Student: The target is a DUF4180 domain-containing protein from Saccharospirillum, with this sequence: MKQHTQLASDLIGRAMEHGYLLLDETELPAEFFNLSTGLAGEVMQKFVNYQLPLAIVVRAPSDHGDRFAELVHEHQRHPMIRFFADAESANVWLDSSR

The starting binder is an antibody Fv: VH: EVQLQESGPGLVKPSETLSLTCTVSGFSLTEYDISWVRQPPGKGLEWLGVMLASDYQAYNSVFKSRLTISKDNSKNQVSLKLSSVTAADTAVYYCARLDGDLDSFAYWGQGTLVTVSS VL: DIVLTQSPDSLAVSLGERATINCRASESLVLYGFHFEHWFQQKPGQPPKLLIYRKSNRASGIPDRFSGSGSRTDFTLTISSLQAEDVAVYYCHQNVIVPTTFGGGTKVEIK

Predicted structure:
Amino acid sequence: MKQHTQLASDLIGRAMEHGYLLLDETELPAEFFNLSTGLAGEVMQKFVNYQLPLAIVVRAPSDHGDRFAELVHEHQRHPMIRFFADAESANVWLDSSR
Amino acid sequence: EVQLQESGPGLVKPSETLSLTCTVSGFSLTEYDISWVRQPPGKGLEWLGVMLASDYQAYNSVFKSRLTISKDNSKNQVSLKLSSVTAADTAVYYCARLDGDLDSFAYWGQGTLVTVSS
Amino acid sequence: DIVLTQSPDSLAVSLGERATINCRASESLVLYGFHFEHWFQQKPGQPPKLLIYRKSNRASGIPDRFSGSGSRTDFTLTISSLQAEDVAVYYCHQNVIVPTTFGGGTKVEIK
Repeated sequence: MKQHTQLASDLIGRAMEHGYLLLDETELPAEFFNLSTGLAGEVMQKFVNYQLPLAIVVRAPSDHGDRFAELVHEHQRHPMIRFFADAESANVWLDSSR
Repeated sequence: EVQLQESGPGLVKPSETLSLTCTVSGFSLTEYDISWVRQPPGKGLEWLGVMLASDYQAYNSVFKSRLTISKDNSKNQVSLKLSSVTAADTAVYYCARLDGDLDSFAYWGQGTLVTVSS
Repeated sequence: DIVLTQSPDSLAVSLGERATINCRASESLVLYGFHFEHWFQQKPGQPPKLLIYRKSNRASGIPDRFSGSGSRTDFTLTISSLQAEDVAVYYCHQNVIVPTTFGGGTKVEIK
């Protein structure tokens, strides 16, 4: 099993326990934030696939580069996957998504 | 060396519970997801649900009220139970392994026909 | 649910000629730059066999006369030179969103 598949599988398992997942950026490997690796896409597509809400706390998206900041902007109103500057705002959205 | 094999009764009476087992070898159920897919005679393929490596399930909403998928990792078995069956549930039932690097089903069991008849 | 519509329902092709099967999805099958459309071959009494995964990649052991192509919603399976052993029903499949769904099938026969 590839390492990307293992990470996606582990995160889906955690999300299934509660019906959603809240992550801090420090819980994700650097490869997630480098979009050319494909890791972010593999993780995020699984959450779309199983229709599980995913909230990721990212304090300064531009610190991960312009491509990642663009991804964050594109997900501002996404029904399943969103990024937040802090855990409080993430939990507000996750509570409304249940 | 990867193998999946379905087993169970070939005949089930209406209103009873259809019960099948998928026995796997050559891989661990803690690493791979197993789906159940069925095919009514002369018709196409219907995905029923999945048992995830993480022990959680997802079900096709059409079947969710009647369908239970479970597994026993130590016995290499994934089980399917479909309650309150009718003639419409007559089909060949397959288990299939999702390969994450393909995002598709590269390994299937041979299938088992279940006929619902009085 | 994503509906996959295959055409034609059946197709008769002479040995050595090209067979073309189409699949149209009710929603895009591209997500985060990845394609989630697949093709299966099924012969009588056998389980489905994976031919093409993620639009255009041949599965292990599949002859190069089989190829897949497409866009976000419109997909094609091509058999460049039909052989006798290619007589089967072909299904397109999506794994973008559960429930994962299949097309209605295309039966390919020798003319």

How does it sit?

Tutor: All structures and binding outcomes here are computed predictions, not measurements. Numbering runs sequentially along each chain.

Heavy-chain Leu52, Tyr56 and Ala58, in CDR-H2, cover a helical patch around target Met16 and Tyr50, while heavy-chain Asp103 forms a salt bridge with target Lys46. Light-chain CDR-L1 lies along the target helix from Gly41 to Val48, with its Tyr32 hydrogen-bonded to target His75. Light-chain CDR-L3 hydrogen-bonds to target Asn49, largely through its backbone.

Student: What happens in the first round, with heavy-chain Ala58Ile/Gly100Asp?

Tutor: The predicted effect is positive, and this becomes the running best. Ile58 rests against target Tyr50, as alanine does. In CDR-H3, Gly100 has no lasting contact, whereas Asp100 touches target Thr5 and pairs its negative charge with target Lys46. Either the larger hydrophobic side chain or the salt bridge could contribute.

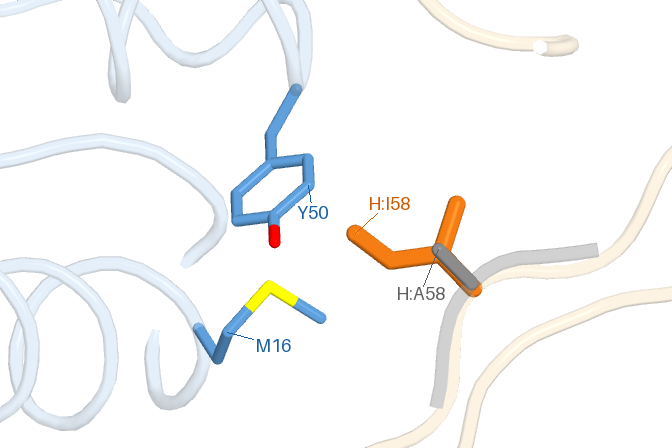
Heavy-chain Ala58Ile beside target Met16 and Tyr50, with the old side chain gray, the new one orange and target residues blue. Only one of the repeated predictions is pictured each time, with dashes for its possible hydrogen bonds; only those that persist from model to model count as bonds in the text.

Student: And light-chain Tyr32Trp?

Tutor: The predicted effect is neutral, so tyrosine stays. Both rings meet target Met44 and Gln45 and hydrogen-bond to His75, although tryptophan trades target Gly41 for Val48. Either polar aromatic seems to suit this site.

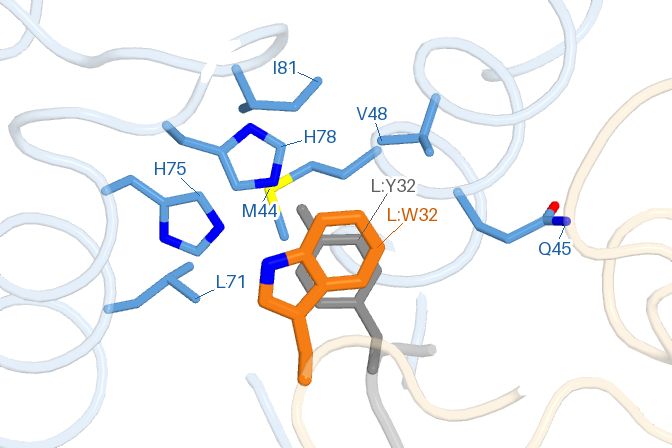
Light-chain Tyr32Trp with target Met44, Gln45, Val48 and His75.

Student: What about heavy-chain Ile58Leu?

Tutor: The prediction is essentially unchanged, and Ile58 remains. Leucine keeps target Tyr50 and also reaches Met16, but these equally sized hydrophobic residues appear interchangeable.

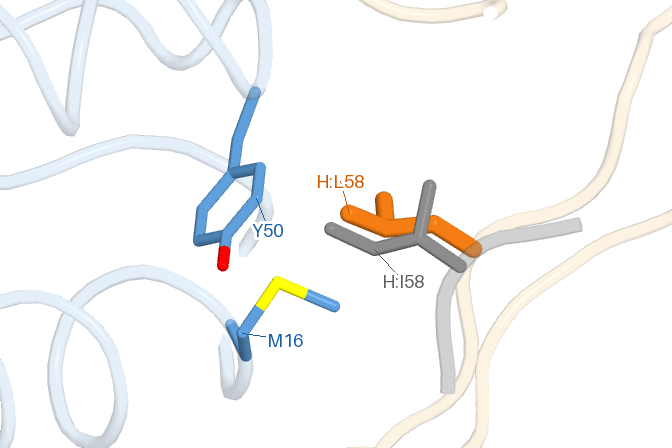
Heavy-chain Ile58Leu near target Met16 and Tyr50.

Student: How does heavy-chain Leu98Val fare?

Tutor: It comes out neutral and is not kept. This CDR-H3 leucine only grazes target Lys46 and Tyr50, so probably little is lost when the shorter valine falls out of contact.

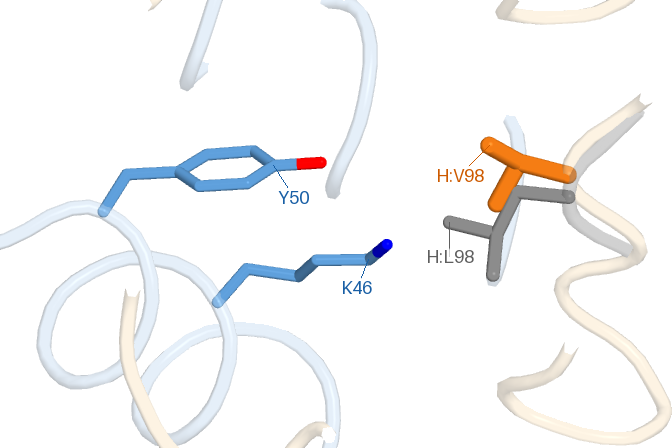
Heavy-chain Leu98Val with target Lys46 and Tyr50.

Student: What comes of heavy-chain Asp33Ala with light-chain Tyr32Met?

Tutor: The predicted effect is strongly negative, and both are discarded. In the running best, heavy-chain Asp33 in CDR-H1 hydrogen-bonds to target Tyr50, and light-chain Tyr32 to target His75. Neither replacement has a comparable polar group, which may matter. However, the variant cannot be placed reliably, so its contacts are unknown, and neither substitution can be singled out.

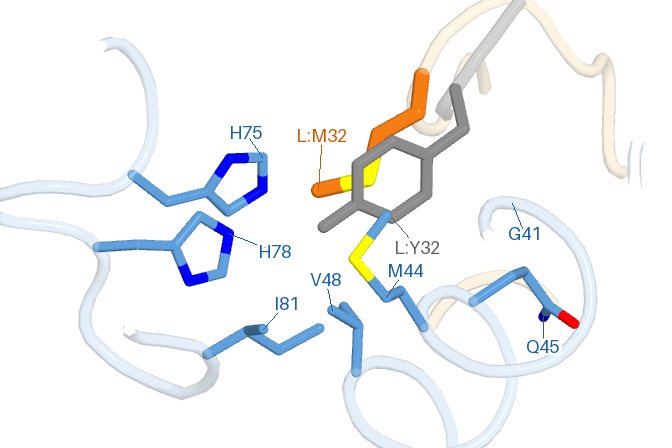
Light-chain Tyr32Met, laid onto the earlier design's pose, with target Met44, Gln45 and His75.

Student: And light-chain Asn95Phe/Val98Ala?

Tutor: This pair has a negative predicted effect and is dropped. Phe95 gains contact with target Tyr50 and keeps a backbone hydrogen bond to Asn49, but loses asparagine's side-chain bond there. Ala98 retains backbone bonds to target Asn49 and Gln51 while giving up valine's packing against Tyr50. Either loss might outweigh the new ring contact.

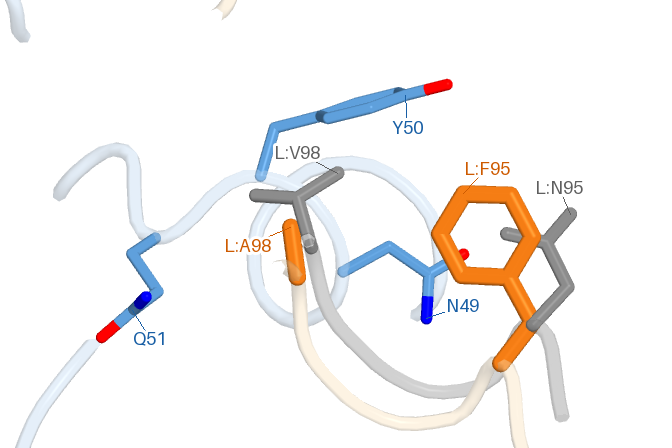
Light-chain Asn95Phe/Val98Ala beside target Asn49, Tyr50 and Gln51.

Student: What does heavy-chain Gln57Trp/Leu98Lys do?

Tutor: Its predicted effect is negative, so the running best stands. Position 57 merely brushes target Met16 with either residue. Lys98 loses leucine's faint contacts, and the salt bridge between heavy-chain Asp100 and target Lys46 disappears. A positive charge near Lys46 may disturb that pairing, though tryptophan could share the blame.

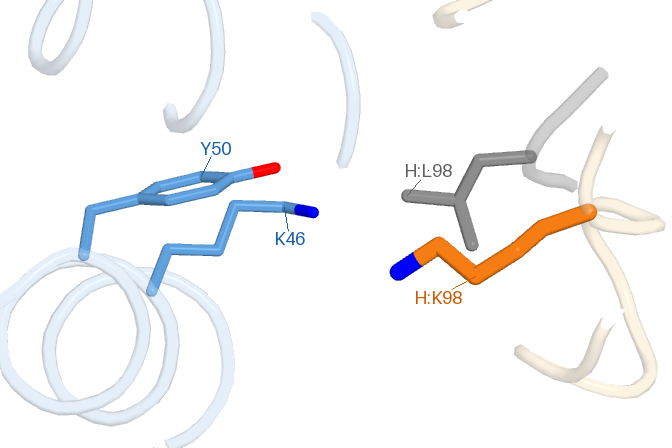
Heavy-chain Leu98Lys with target Lys46 and Tyr50.

Student: How about heavy-chain Tyr56Val?

Tutor: The predicted effect is negative, and valine is not adopted. Tyrosine lies against target Met16 and Glu17, while valine reaches only Met16. Elsewhere, heavy-chain Ile58 gains target Met16, and light-chain Val98 loses one hydrogen bond to target Asn49. Valine branches close to the backbone, which might suit this loop poorly.

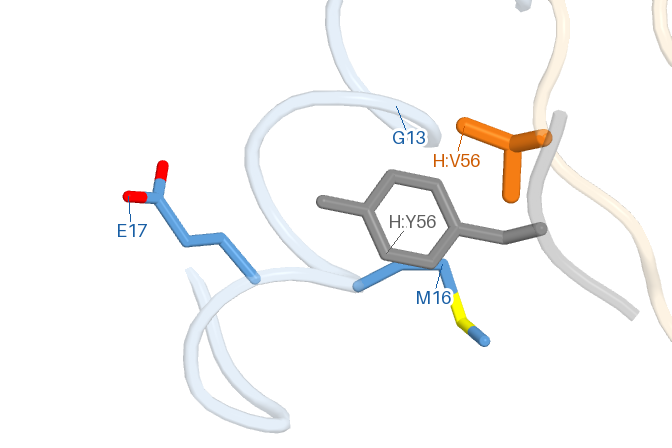
Heavy-chain Tyr56Val near target Gly13, Met16 and Glu17.

Student: And heavy-chain Leu52Trp?

Tutor: Here the predicted effect is strongly negative, so leucine stays. Leu52 nestles against target Met16 and Tyr50, whereas the tryptophan variant has no dependable bound arrangement. The double ring is plausibly too bulky for that space.

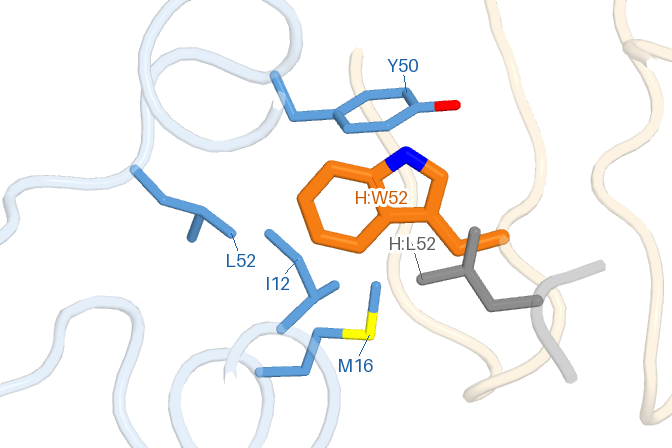
Heavy-chain Leu52Trp with target Ile12, Met16 and Tyr50.

Student: What follows from heavy-chain Ile58Leu/Asp100Asn?

Tutor: There is no appreciable predicted effect, and neither is kept. Leu58 again adds target Met16. Asn100 still touches target Thr5 and replaces the salt bridge to Lys46 with a hydrogen bond, suggesting that a neutral polar partner can serve.

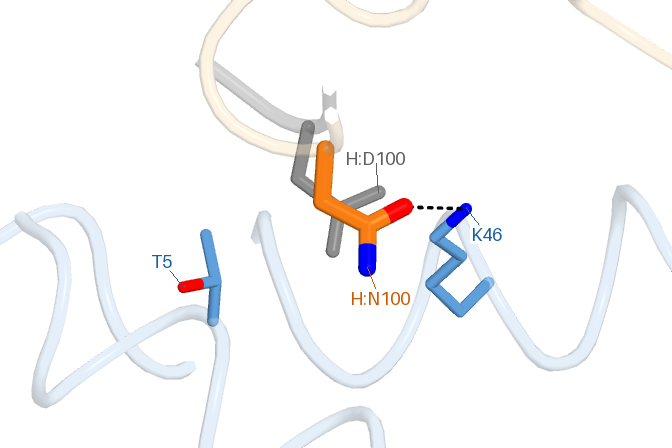
Heavy-chain Asp100Asn beside target Thr5 and Lys46.

Student: What about heavy-chain Ile58Ala with light-chain Phe36Leu?

Tutor: The predicted effect is neutral, leaving the running best as it is. Heavy-chain Ala58 still meets target Tyr50, and light-chain Leu36 lies against target Gln45 as phenylalanine does. This hints that heavy-chain Asp100 matters more in the first round, although the accompanying substitution prevents a clean comparison.

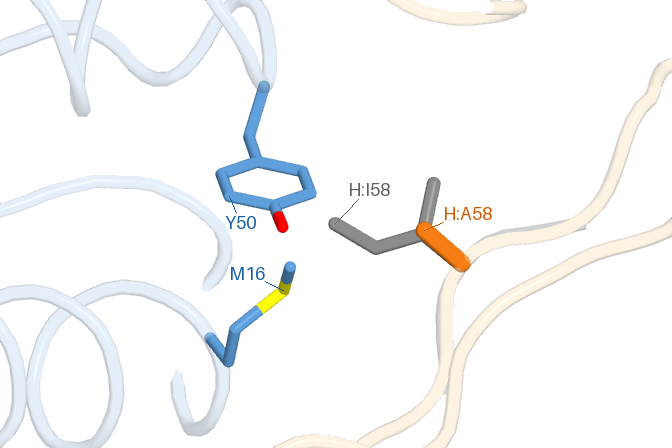
Heavy-chain Ile58Ala with target Met16 and Tyr50.

Student: How does heavy-chain Tyr56Gly fare?

Tutor: The predicted effect is strongly positive, giving a new running best. Glycine gives up tyrosine's packing against target Met16 and Glu17, only skimming Met16, while heavy-chain Ile58 gains that methionine. The contacts alone do not explain this, since Ile58 does the same with Val56. Perhaps glycine's flexible backbone lets the loop settle in a way that tyrosine and valine hinder.

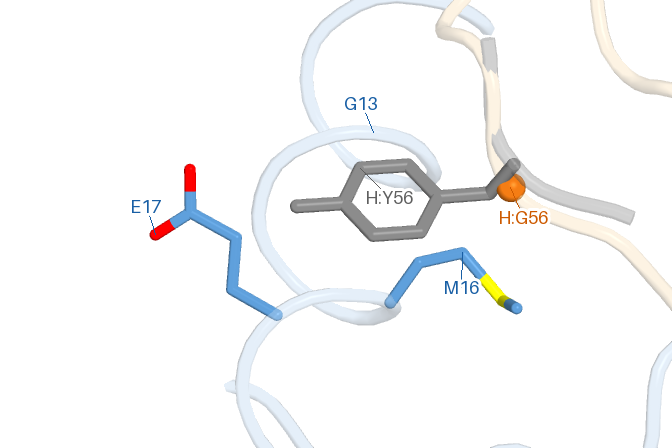
Heavy-chain Tyr56Gly near target Gly13, Met16 and Glu17.

Student: And light-chain Tyr32Leu/Val96Ile?

Tutor: Together they have a negative predicted effect and are set aside. Leu32 keeps target Gly41 and Met44 but loses Gln45 and the hydrogen bond to His75. Position 96 goes from glancing contacts to a backbone bond with target Asn49, while light-chain Val98 loses one. Removing the polar ring is a plausible cause, though it is not isolated.

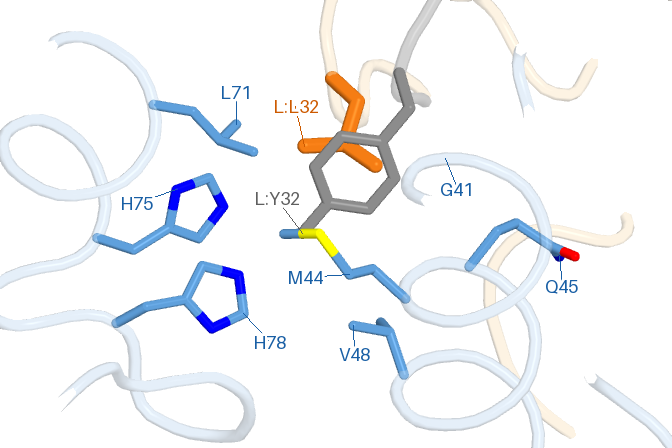
Light-chain Tyr32Leu with target Gly41, Met44, Gln45 and His75.

Student: What does heavy-chain Asp33Gln/Gly56Arg do?

Tutor: Its predicted effect is strongly negative, and the running best holds. No trustworthy placement emerges, so the new contacts are unknown. Glutamine might disrupt the hydrogen bond from Asp33 to target Tyr50, or arginine might crowd the space that glycine leaves beside target Met16.

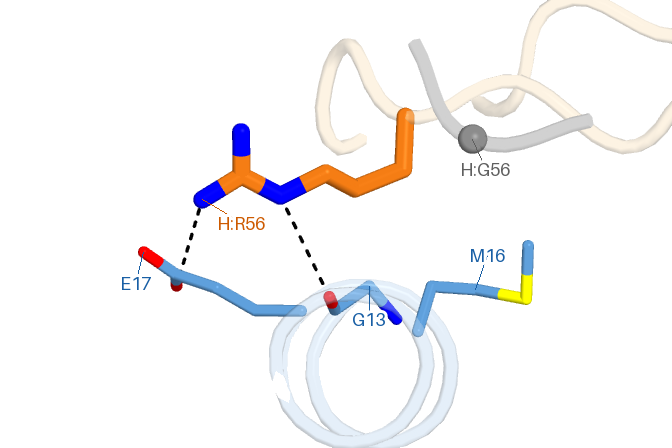
Heavy-chain Gly56Arg with target Gly13, Met16 and Glu17.

Student: How about light-chain Thr100Phe?

Tutor: The predicted effect is positive, and it joins the running best. This CDR-L3 threonine has no persistent contact, whereas phenylalanine reaches target Tyr50. Nearby, light-chain Val96 gains a backbone bond to target Asn49, while light-chain Asn95 loses its side-chain bond. Packing between the two aromatic rings probably accounts for the gain.

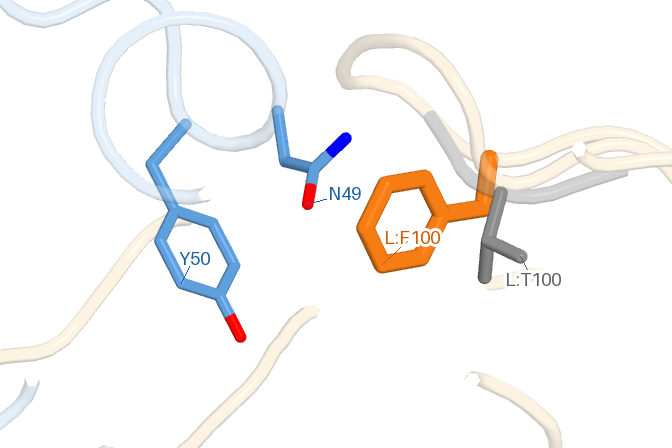
Light-chain Thr100Phe beside target Asn49 and Tyr50.

Student: Which design is best overall?

Tutor: It carries heavy-chain Tyr56Gly/Ala58Ile/Gly100Asp and light-chain Thr100Phe. Its predicted binding is far better than the starting design's, and its interface is modelled with confidence. Its sequence is: VH: EVQLQESGPGLVKPSETLSLTCTVSGFSLTEYDISWVRQPPGKGLEWLGVMLASDGQIYNSVFKSRLTISKDNSKNQVSLKLSSVTAADTAVYYCARLDDDLDSFAYWGQGTLVTVSS VL: DIVLTQSPDSLAVSLGERATINCRASESLVLYGFHFEHWFQQKPGQPPKLLIYRKSNRASGIPDRFSGSGSRTDFTLTISSLQAEDVAVYYCHQNVIVPFTFGGGTKVEIK

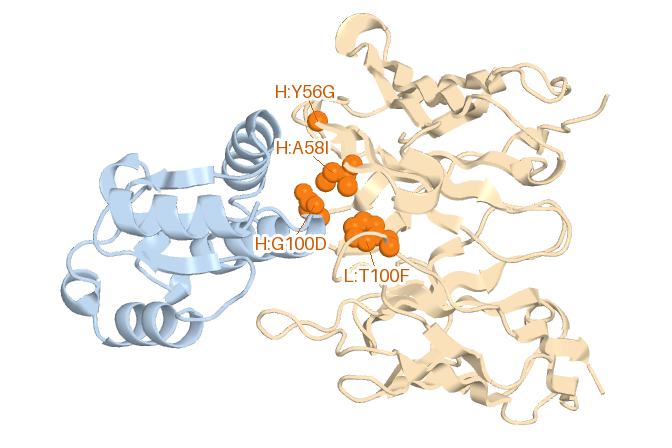
The whole final complex, with the target pale blue, the binder pale orange and side chains that differ from the start as orange spheres.

Student: So what does this target want from a binder?

Tutor: The predictions favor hydrophobic cover over target Met16 and Tyr50: leucine at heavy-chain 52, an aliphatic residue at heavy-chain 58, and phenylalanine at light-chain 100 against Tyr50. Alongside, they favor glycine at heavy-chain 56, with heavy-chain Asp33 retained to hydrogen-bond that target tyrosine.

Target Lys46 appears to suit an acidic or neutral polar partner at heavy-chain 100. The site around target Met44, Gln45 and His75 suits a hydrogen-bonding aromatic at light-chain 32. Light-chain Asn95 and Val98 hold target Asn49 through backbone bonds and seem worth preserving.

The predictions argue against tryptophan at heavy-chain 52 and valine at heavy-chain 56. Less certainly, because these substitutions come in pairs, they also discourage positive charge at heavy-chain 56 or 98, replacing heavy-chain Asp33, and removing the ring at light-chain 32.